The target is a MobA-like NTP transferase domain-containing protein from Acidianus, and the sequence used may be just one domain of it.

Target sequence: MAGGKGSRLGTSYKPVINICGKPMILWIYDTIRQIVYERNIYIATLRIHNLLPILYKFFSERNFVFTSGIGYEYDILEAVRRVGFPVIVLPSDTPFVSLEDLLYLIFSCKSAICNLITKSKYVGISFWQSLNINDYSNIESRKEIINVNTEEDIITAINQCKRGNFEKNSNTLPI

The site consisted of helical residues Arg33, Gln34, Ile35, Leu99, Leu103, Ile106 and Phe107, strand residue Phe127, and loop residues Tyr37, Phe85, Pro86, Lys110 and Arg142. The binder was a 113-residue nanobody, numbered sequentially here rather than by an antibody scheme.

Starting nanobody: DVQLVESGGGLVQPGGSLRLSCAASESDFSRFALAWYRQGPGEQRELVAVISIKGRTHYADSVKGRFTISRDNAKNMVYLLMSNLRPEDTAVYYCNRLFAQPWGQGTQVTVSS

Predicted structure:
Amino acid sequence: MAGGKGSRLGTSYKPVINICGKPMILWIYDTIRQIVYERNIYIATLRIHNLLPILYKFFSERNFVFTSGIGYEYDILEAVRRVGFPVIVLPSDTPFVSLEDLLYLIFSCKSAICNLITKSKYVGISFWQSLNINDYSNIESRKEIINVNTEEDIITAINQCKRGNFEKNSNTLPI
Amino acid sequence: DVQLVESGGGLVQPGGSLRLSCAASESDFSRFALAWYRQGPGEQRELVAVISIKGRTHYADSVKGRFTISRDNAKNMVYLLMSNLRPEDTAVYYCNRLFAQPWGQGTQVTVSS
């Protein structure tokens, strides 16, 4: 029961935008499943989300936690209550977060909740050991973490793939 | 149910070395990240070392450079090689799949003059 994790899906097609040959959410999934058994990886989203038919191509129904959609922070609370602790929370828009930064977050966390930040900004990644929301701290990432929010961010992400070990094929954005 | 058997603990002088071993009876370790934890007297259990499914390792800062985690998937074993041991390393050491339960009995490591 403990040791699961969820990822909140927020809007439209952003989580399934193709970056360097695979949907953005699958980059995060492939990173976290190196340390979390895939049956303990959960996708937090709305039951009526228009992306569900697409997501079912990649994930089984057992992987989903359906939330109310009131807001990111409230949906996180709802999801972690159902999944249990400890749990790491990842947004879909950090495709290139490193495993080393995720482990650094886990090892460094001395609070009930630890937030990963980069250049003093929250990136939406957190590690939860309990529901004590008043016991939290921030942990600075060792590498810069990019949230992919704009077309400029997508171009930056694609350029990172072409420079590194990620590039297999160049891809266009999904429609 | 999973039974975890830690072994290799003992009394050792500061600067000494020990190799801990861990076996599981009902779990296929090859599909999981594996971890060593420790719990000192009156303290909470803390994460010491992790080895990913693909063999990447990470360590608590307090043991980095002195401890080495490894795995042998064919034998369904995980190991912790501890060198240059210090009194503060005194604890009961536990293995498990990362974030999993239940726990084994652990193995006592005592570093004392």
């Amino acid at each position: 029961m403990a040791g699961g994790k969820g990822s909140r899906l927020g809007t439209s097609y952003k989580p399934v935008i193709n970056i360097c040959g695979k949907p953005m959410i699958l980059w995060i999934y492939d990173t976290i499943r190196q340390i979390v058994y895939e049956r303990n990886i959960y996708i937090a989203t709305l039951r009526i989300h228009n992306l569900l038919p697409i997501l079912y191509k990649f994930f089984s129904e057992r992987n989903f936690v359906f939330t109310s959609g009131i807001g990111y922070e409230y949906d996180i609370l709802e999801a972690v209550r159902r999944v249990g602790f400890p749990v790491i929370v990842l947004p879909s828009d950090t495709p290139f977060v490193s495993l080393e930064d995720l482990l650094y977050l886990i090892f460094s966390c001395k609070s009930a909740i630890c937030n990963l930040i980069t250049k003093s900004k929250y990136v939406g990644i957190s590690f939860w050991q309990s529901l004590n929301i008043n016991d939290y701290s921030n942990i600075e990432s060792r590498k810069e973490i990019i949230n992919v929010n704009t077309e400029e961010d997508i171009i930056t992400a694609i350029n990172q793939c072409k420079r590194g070990n990620f590039e297999k094929n160049s891809n266009t954005l999904p429609i | 149910d999973v039974q975890l058997v830690e072994s290799g603990g003992g009394l050792v002088q500061p600067g000494g070395s020990l190799r801990l071993s861990c076996a599981a009876s009902e779990s296929d370790f090859s599909r999981f990240a594996l971890a060593w934890y420790r719990q000192g007297p009156g303290e909470q259990r803390e994460l010491v070392a992790v080895i990913s499914i693909k063999g990447r390792t990470h360590y608590a800062d307090s043991v980095k450079g002195r401890f080495t985690i490894s795995r042998d998937n064919a034998k369904n074993m995980v190991y912790l090689l501890m060198s240059n041991l210090r009194p503060e390393d005194t604890a009961v050491y536990y293995c498990n799949r990362l974030f999993a339960q239940p726990w084994g009995q652990g193995t006592q490591v005592t570093v004392s003059s």

All structures and outcomes below came from computation, and none was measured at the bench. Each mutant was built on and compared with the template, meaning the best design up to that point.

## Mutant 1: R31M

R31M, in CDR1, was predicted to diminish binding. The binder's Arg31 had both rested against the target's Tyr37 and hydrogen-bonded to it. Methionine kept the packing but had no guanidinium group to donate that bond, which probably explains the loss. New contacts from binder His58 to target Glu100 and from binder Asp61 to target Arg142 did not compensate.

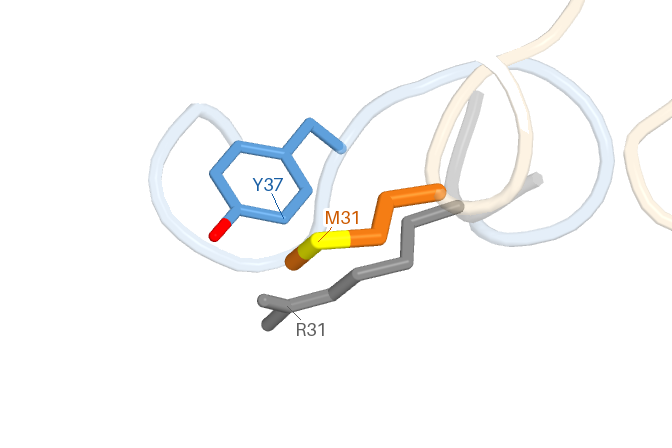
R31M beside target Tyr37, with the old side chain in gray, the new one in orange and target residues in blue. Dashes in these pictures mark polar contacts in a single prediction; the text follows the consensus of the predictions, so the two can differ.

## Mutant 2: S52Q and H58K

Pairing S52Q with H58K in CDR2 was predicted to diminish binding sharply. Binder Ser52 had only grazed target Gln34 and Ile35, while binder His58 lay against target Leu103 and Phe107. The mutant could not be docked with confidence, so its contacts were unknown. A charged lysine may have suited that greasy surface poorly, or glutamine may have been too long.

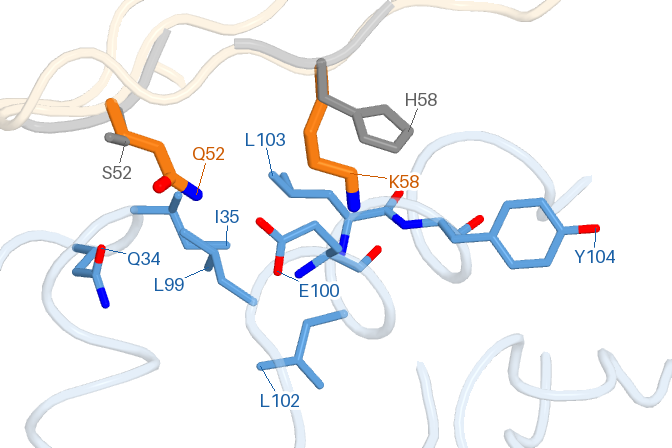
S52Q and H58K laid onto the template's pose, near target Gln34, Ile35, Leu99 and Leu103.

## Mutant 3: I53V

With I53V in CDR2, predicted binding was essentially unchanged. Both isoleucine and valine packed against target Gln34 and made a backbone-to-backbone hydrogen bond with it. That bond uses no side-chain atoms, and the extra carbon of isoleucine apparently added little. The template kept Ile53.

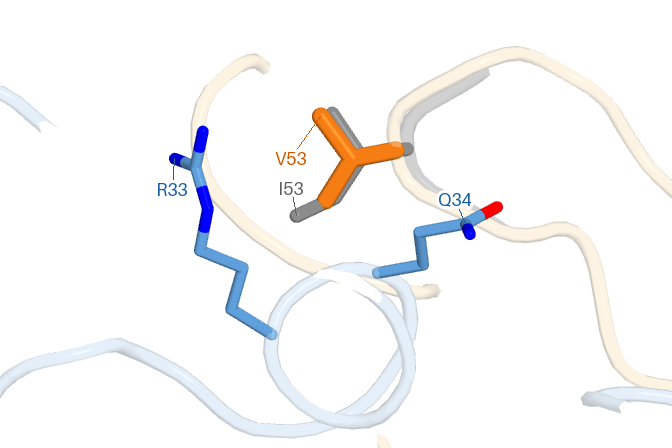
I53V next to target Arg33 and Gln34.

## Mutant 4: R31M and F99Y

A steep drop in binding was predicted for R31M in CDR1 combined with F99Y in CDR3. In the template, binder Arg31 engaged target Tyr37, and binder Phe99 nestled among target Gly3, Pro86, Ile106 and Phe127. No reliable pose emerged for the mutant. Since R31M alone had cost less, the tyrosine likely added to the damage, perhaps by pushing a hydroxyl into a nonpolar pocket.

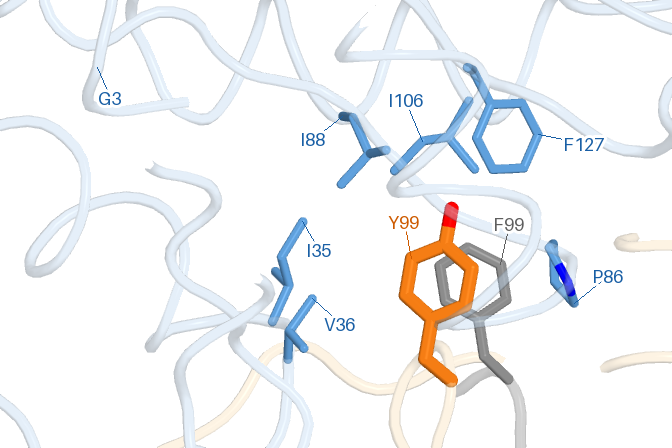
F99Y among target residues including Pro86, Ile106 and Phe127.

## Mutant 5: F99L and A100G

The CDR3 mutations F99L and A100G left predicted binding about where it was. Leucine gave up the contact with target Gly3 but still reached Pro86, Ile106 and Phe127, suggesting that the pocket did not require an aromatic ring. Neither alanine nor glycine at binder position 100 touched the target consistently. Binder Leu47 picked up target Ile106 and the Asp61 salt bridge appeared again, but the template stayed as it was.

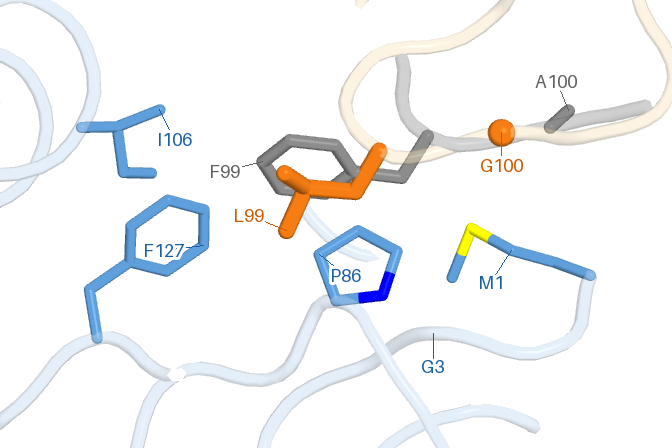
F99L and A100G, with target Gly3, Pro86, Ile106 and Phe127 nearby.

## Mutant 6: S52D

S52D, in CDR2, was predicted to boost binding, and this mutant became the template. Like serine, the aspartate only brushed target Gln34 and Ile35, though it now also came near target Leu99. Binder Asp61 formed its salt bridge with target Arg142, but it had also done so in mutants 1 and 5 without a net gain. The contacts therefore did not really explain the result. One possibility is that aspartate helped hold the CDR2 turn in shape.

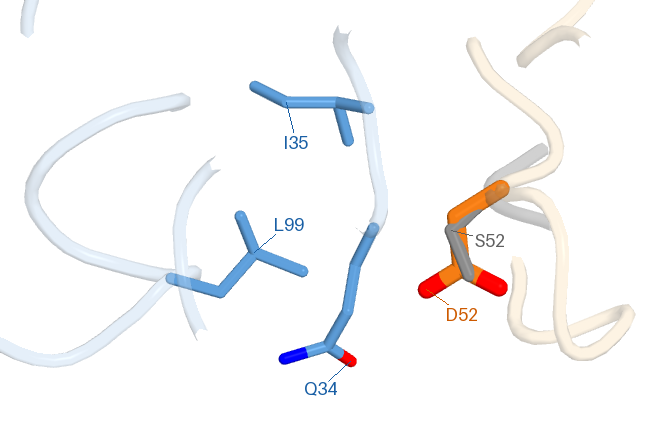
S52D near target Gln34, Ile35 and Leu99.

## Mutant 7: F32H and I53F

Together, F32H in CDR1 and I53F in CDR2 were predicted to diminish binding severely. Binder Phe32 had leaned on target Tyr37, and binder Ile53 on target Gln34. The mutant's placement was too uncertain to read contacts from. Histidine offers a smaller, more polar ring, while phenylalanine at 53 could have crowded the backbone hydrogen bond, and either might have been responsible.

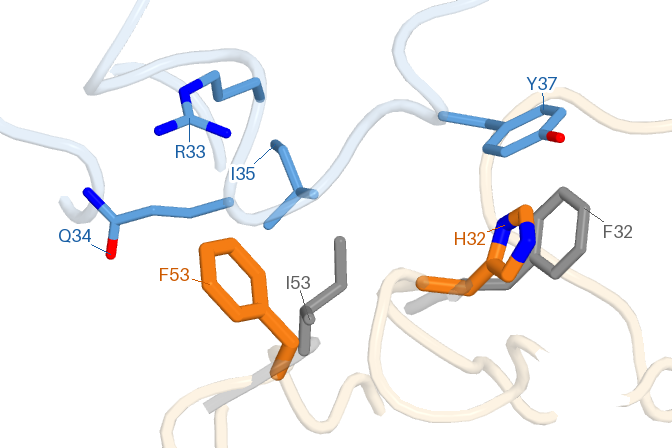
F32H and I53F, with target Arg33, Gln34, Ile35 and Tyr37.

## Mutant 8: D52R and F99Y

Predicted binding fell heavily with D52R in CDR2 plus F99Y in CDR3. Binder Asp52 had sat lightly against the target, and in this template binder Phe99 contacted target Val36, Pro86, Ile106 and Phe127. No trustworthy complex was obtained. The hydroxyl was again a suspect, but so was replacing a short acid with a long, positive side chain.

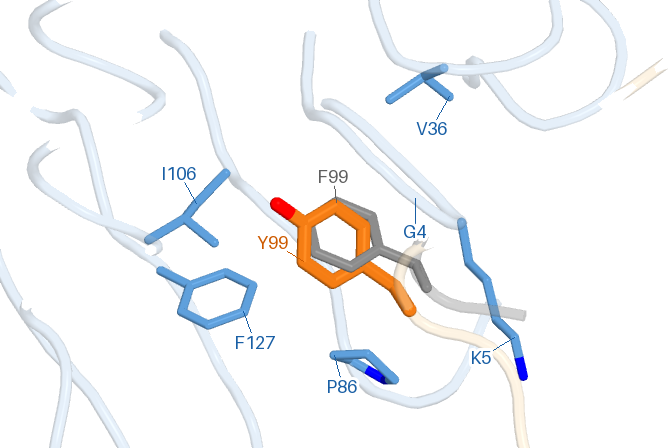
F99Y surrounded by target residues including Val36, Pro86, Ile106 and Phe127.

## Mutant 9: V50F

On its own, V50F in CDR2 was predicted to diminish binding greatly. The binder's Val50 had packed against target Phe107, and the mutant yielded no dependable pose. Adding a ring beside another ring can look attractive, but valine probably already filled the space available.

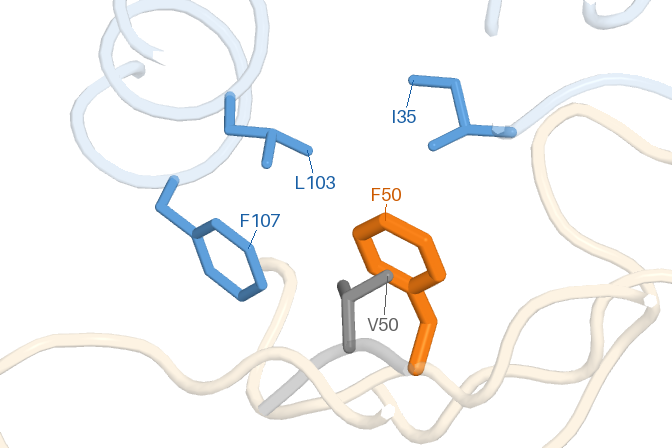
V50F near target Ile35, Leu103 and Phe107.

## Mutant 10: D52W and F99H

The combination of D52W in CDR2 and F99H in CDR3 brought a large predicted loss of binding. It replaced the small side chain skimming target Gln34, Ile35 and Leu99 with a bulky one, and put a polar ring at the position facing target Pro86, Ile106 and Phe127. Both were plausible liabilities, and with no well-defined pose they could not be told apart.

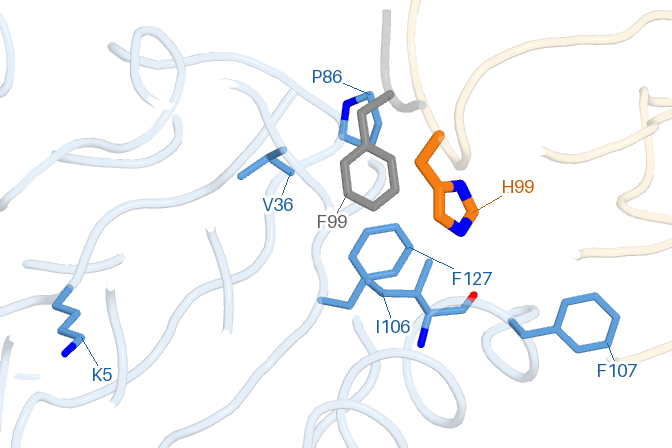
F99H with target residues including Pro86, Ile106, Phe107 and Phe127.

## Mutant 11: V50W

V50W in CDR2 was predicted to diminish binding drastically. Whereas valine had sat against target Phe107, the tryptophan mutant found no convincing position on the target. Both large aromatics had now behaved this way as single mutations, which pointed to a size limit at binder position 50.

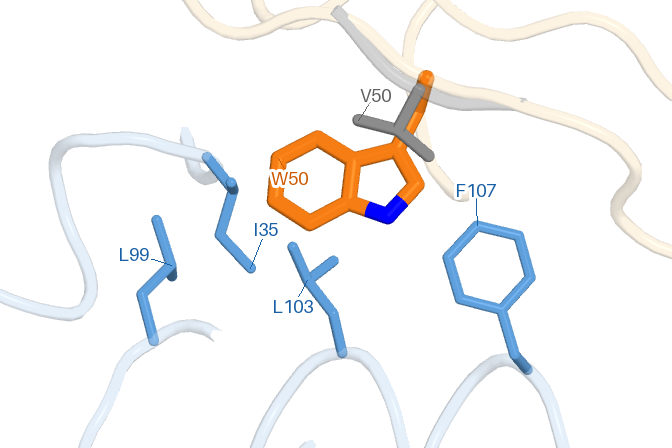
V50W laid onto the template's pose, near target Ile35, Leu99, Leu103 and Phe107.

## Mutant 12: F32Y and F99L

A boost in binding was predicted for F32Y in CDR1 together with F99L in CDR3, and both were carried into the new template. Binder Tyr32 packed on target Tyr37 as phenylalanine had, with no new hydrogen bond evident. Binder Leu99 let go of target Val36 but held Pro86, Ile106 and Phe127. F99L had been part of a neutral pair earlier, but with a different partner and template, so neither mutation could take the credit. The contacts offered no clear reason for the gain.

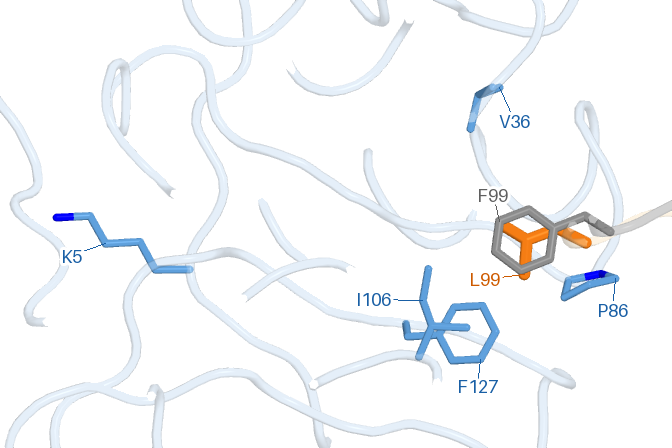
F99L facing target Val36, Pro86, Ile106 and Phe127.

## Mutant 13: Y59L and L99F

Y59L in CDR2, with the CDR3 reversion L99F, was predicted to diminish binding. Binder residue 59 made only glancing contact with target Phe107 in either form. The restored phenylalanine added target Ala2 and Val36 to the contacts leucine had made, so touching more of the target was no guarantee of improvement. Leucine may have fitted the pocket better, or Tyr59 may have been supporting the nanobody's own structure.

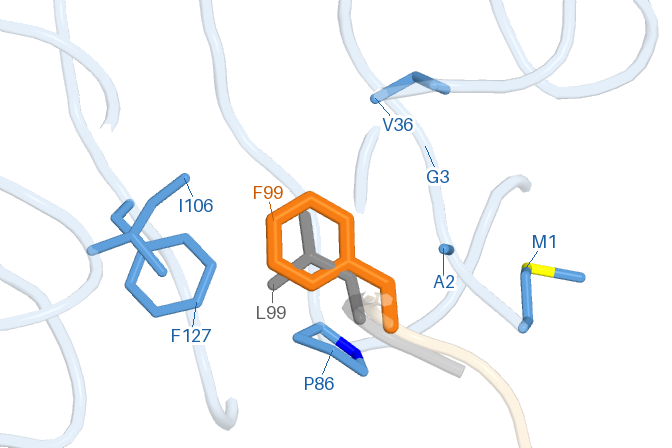
L99F among target residues including Ala2, Val36, Pro86, Ile106 and Phe127.

## Mutant 14: L98F

Predicted binding diminished with L98F in CDR3. Binder Leu98 had packed on target Ile35, and phenylalanine extended this to Leu103 and Ile106. However, the backbone hydrogen bond between binder Ile53 and target Gln34 disappeared. The larger ring may have nudged the nanobody out of position, trading a well-aligned bond for extra hydrophobic contact.

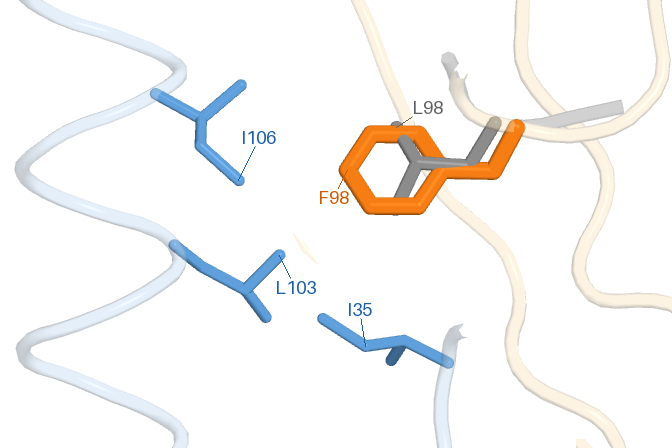
L98F against target Ile35, Leu103 and Ile106.

## Mutant 15: H58F

H58F in CDR2 made no appreciable difference to predicted binding. Phenylalanine retained histidine's contacts with target Leu103 and Phe107 and also reached target Leu99 and Glu100, while binder Val50 gained Leu103. Either flat ring seemed adequate on this surface, and the template kept His58.

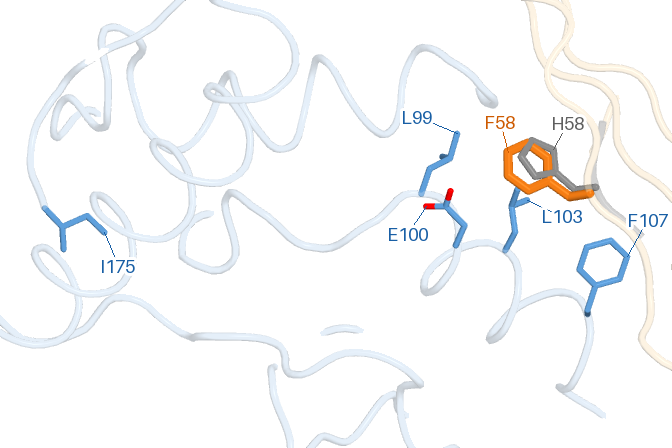
H58F alongside target Leu99, Glu100, Leu103 and Phe107.

## Mutant 16: R31K and K54Y

Binding was predicted to hold steady with R31K in CDR1 and K54Y in CDR2, and neither was adopted. In this template binder Arg31 packed on target Tyr37 without the earlier hydrogen bond, and lysine, also long and positive, did the same. Binder Tyr54 made firmer contact with target Gln34 than Lys54 had, to no net benefit.

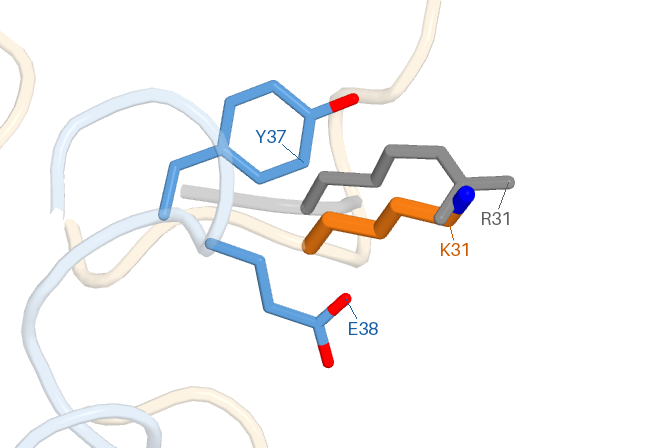
R31K beside target Tyr37 and Glu38.

## Mutant 17: D52S and Q101E

The CDR2 reversion D52S, paired with Q101E in CDR3, was predicted to diminish binding substantially. Binder residue 52 lost its light touch on target Leu99, and Glu101 no longer grazed target Phe85 and Pro86 as glutamine had. Binder His58 slipped off target Phe107 and picked up target Leu99, while binder Arg31 regained its hydrogen bond to target Tyr37. The result fitted the earlier advantage of Asp52, though a new charge near nonpolar residues could also have contributed.

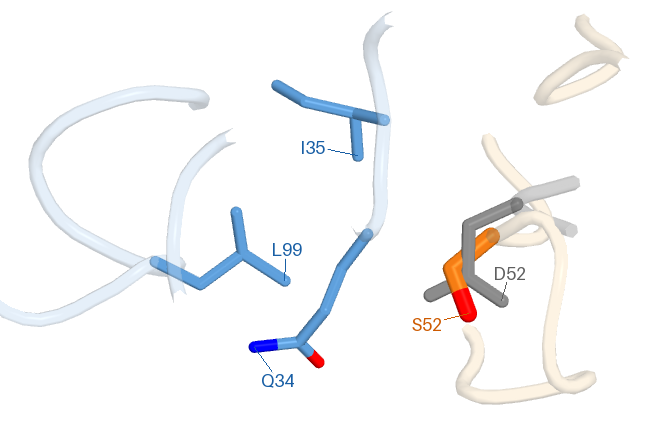
D52S near target Gln34, Ile35 and Leu99.

## Mutant 18: R56W

R56W, in CDR2, was predicted to diminish binding. Binder Arg56, which had formed a salt bridge with target Glu100 in the starting design, was hydrogen-bonded to target Gln34 in this template. Tryptophan made no lasting contact with the target, so the likely cost was a polar interaction lost with nothing to replace it.

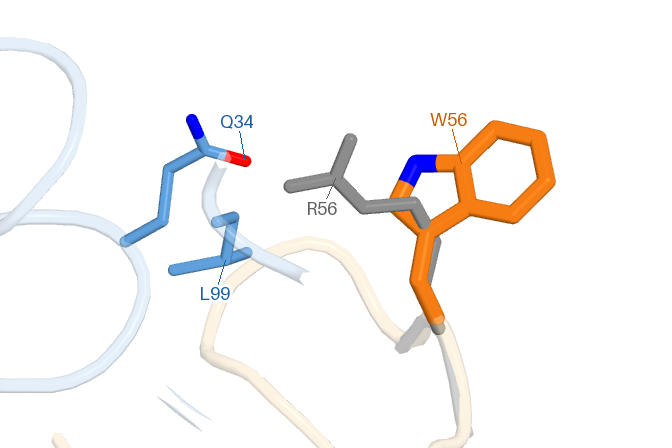
R56W with target Gln34 and Leu99.

## The best design and what the target wants

Mutant 12, carrying F32Y, S52D and F99L, was the best overall. Its predicted binding was far better than that of the starting nanobody, although confidence in the modelled interface was only moderate.

Final nanobody: DVQLVESGGGLVQPGGSLRLSCAASESDFSRYALAWYRQGPGEQRELVAVIDIKGRTHYADSVKGRFTISRDNAKNMVYLLMSNLRPEDTAVYYCNRLLAQPWGQGTQVTVSS

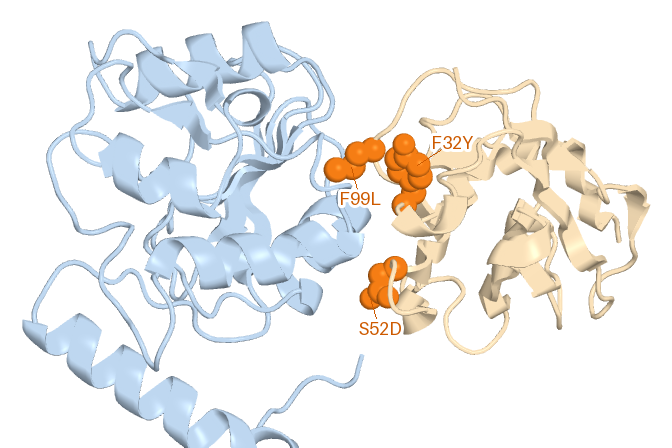
The whole final complex, with the target in pale blue, the binder in pale orange and the side chains that differ from the start as orange spheres.

The predictions favored closely fitting nonpolar side chains over the target's hydrophobic patch. On the binder, that meant Val50 against target Phe107, Leu98 against target Ile35, and leucine (or possibly phenylalanine) at 99 in the pocket formed by target Pro86, Ile106 and Phe127. Binder Ala33, Leu47 and Ala60 rounded out this packing, and either histidine or phenylalanine served at 58.

Around the patch, they favored a long, positive side chain at binder position 31 and an aromatic at 32, tyrosine in the best design, both facing target Tyr37. Near target Gln34, they favored binder Asp52, isoleucine or valine at 53 with its backbone hydrogen bond intact, and Arg56 as a polar partner.

The clearest things to avoid were large aromatics at binder positions 50, 56 and 98, and methionine at 31. Polar rings at 99 and longer side chains at 52 also looked unfavorable, but were tried only alongside other mutations. Extra bulk that merely touched more of the target was not enough to boost predicted binding.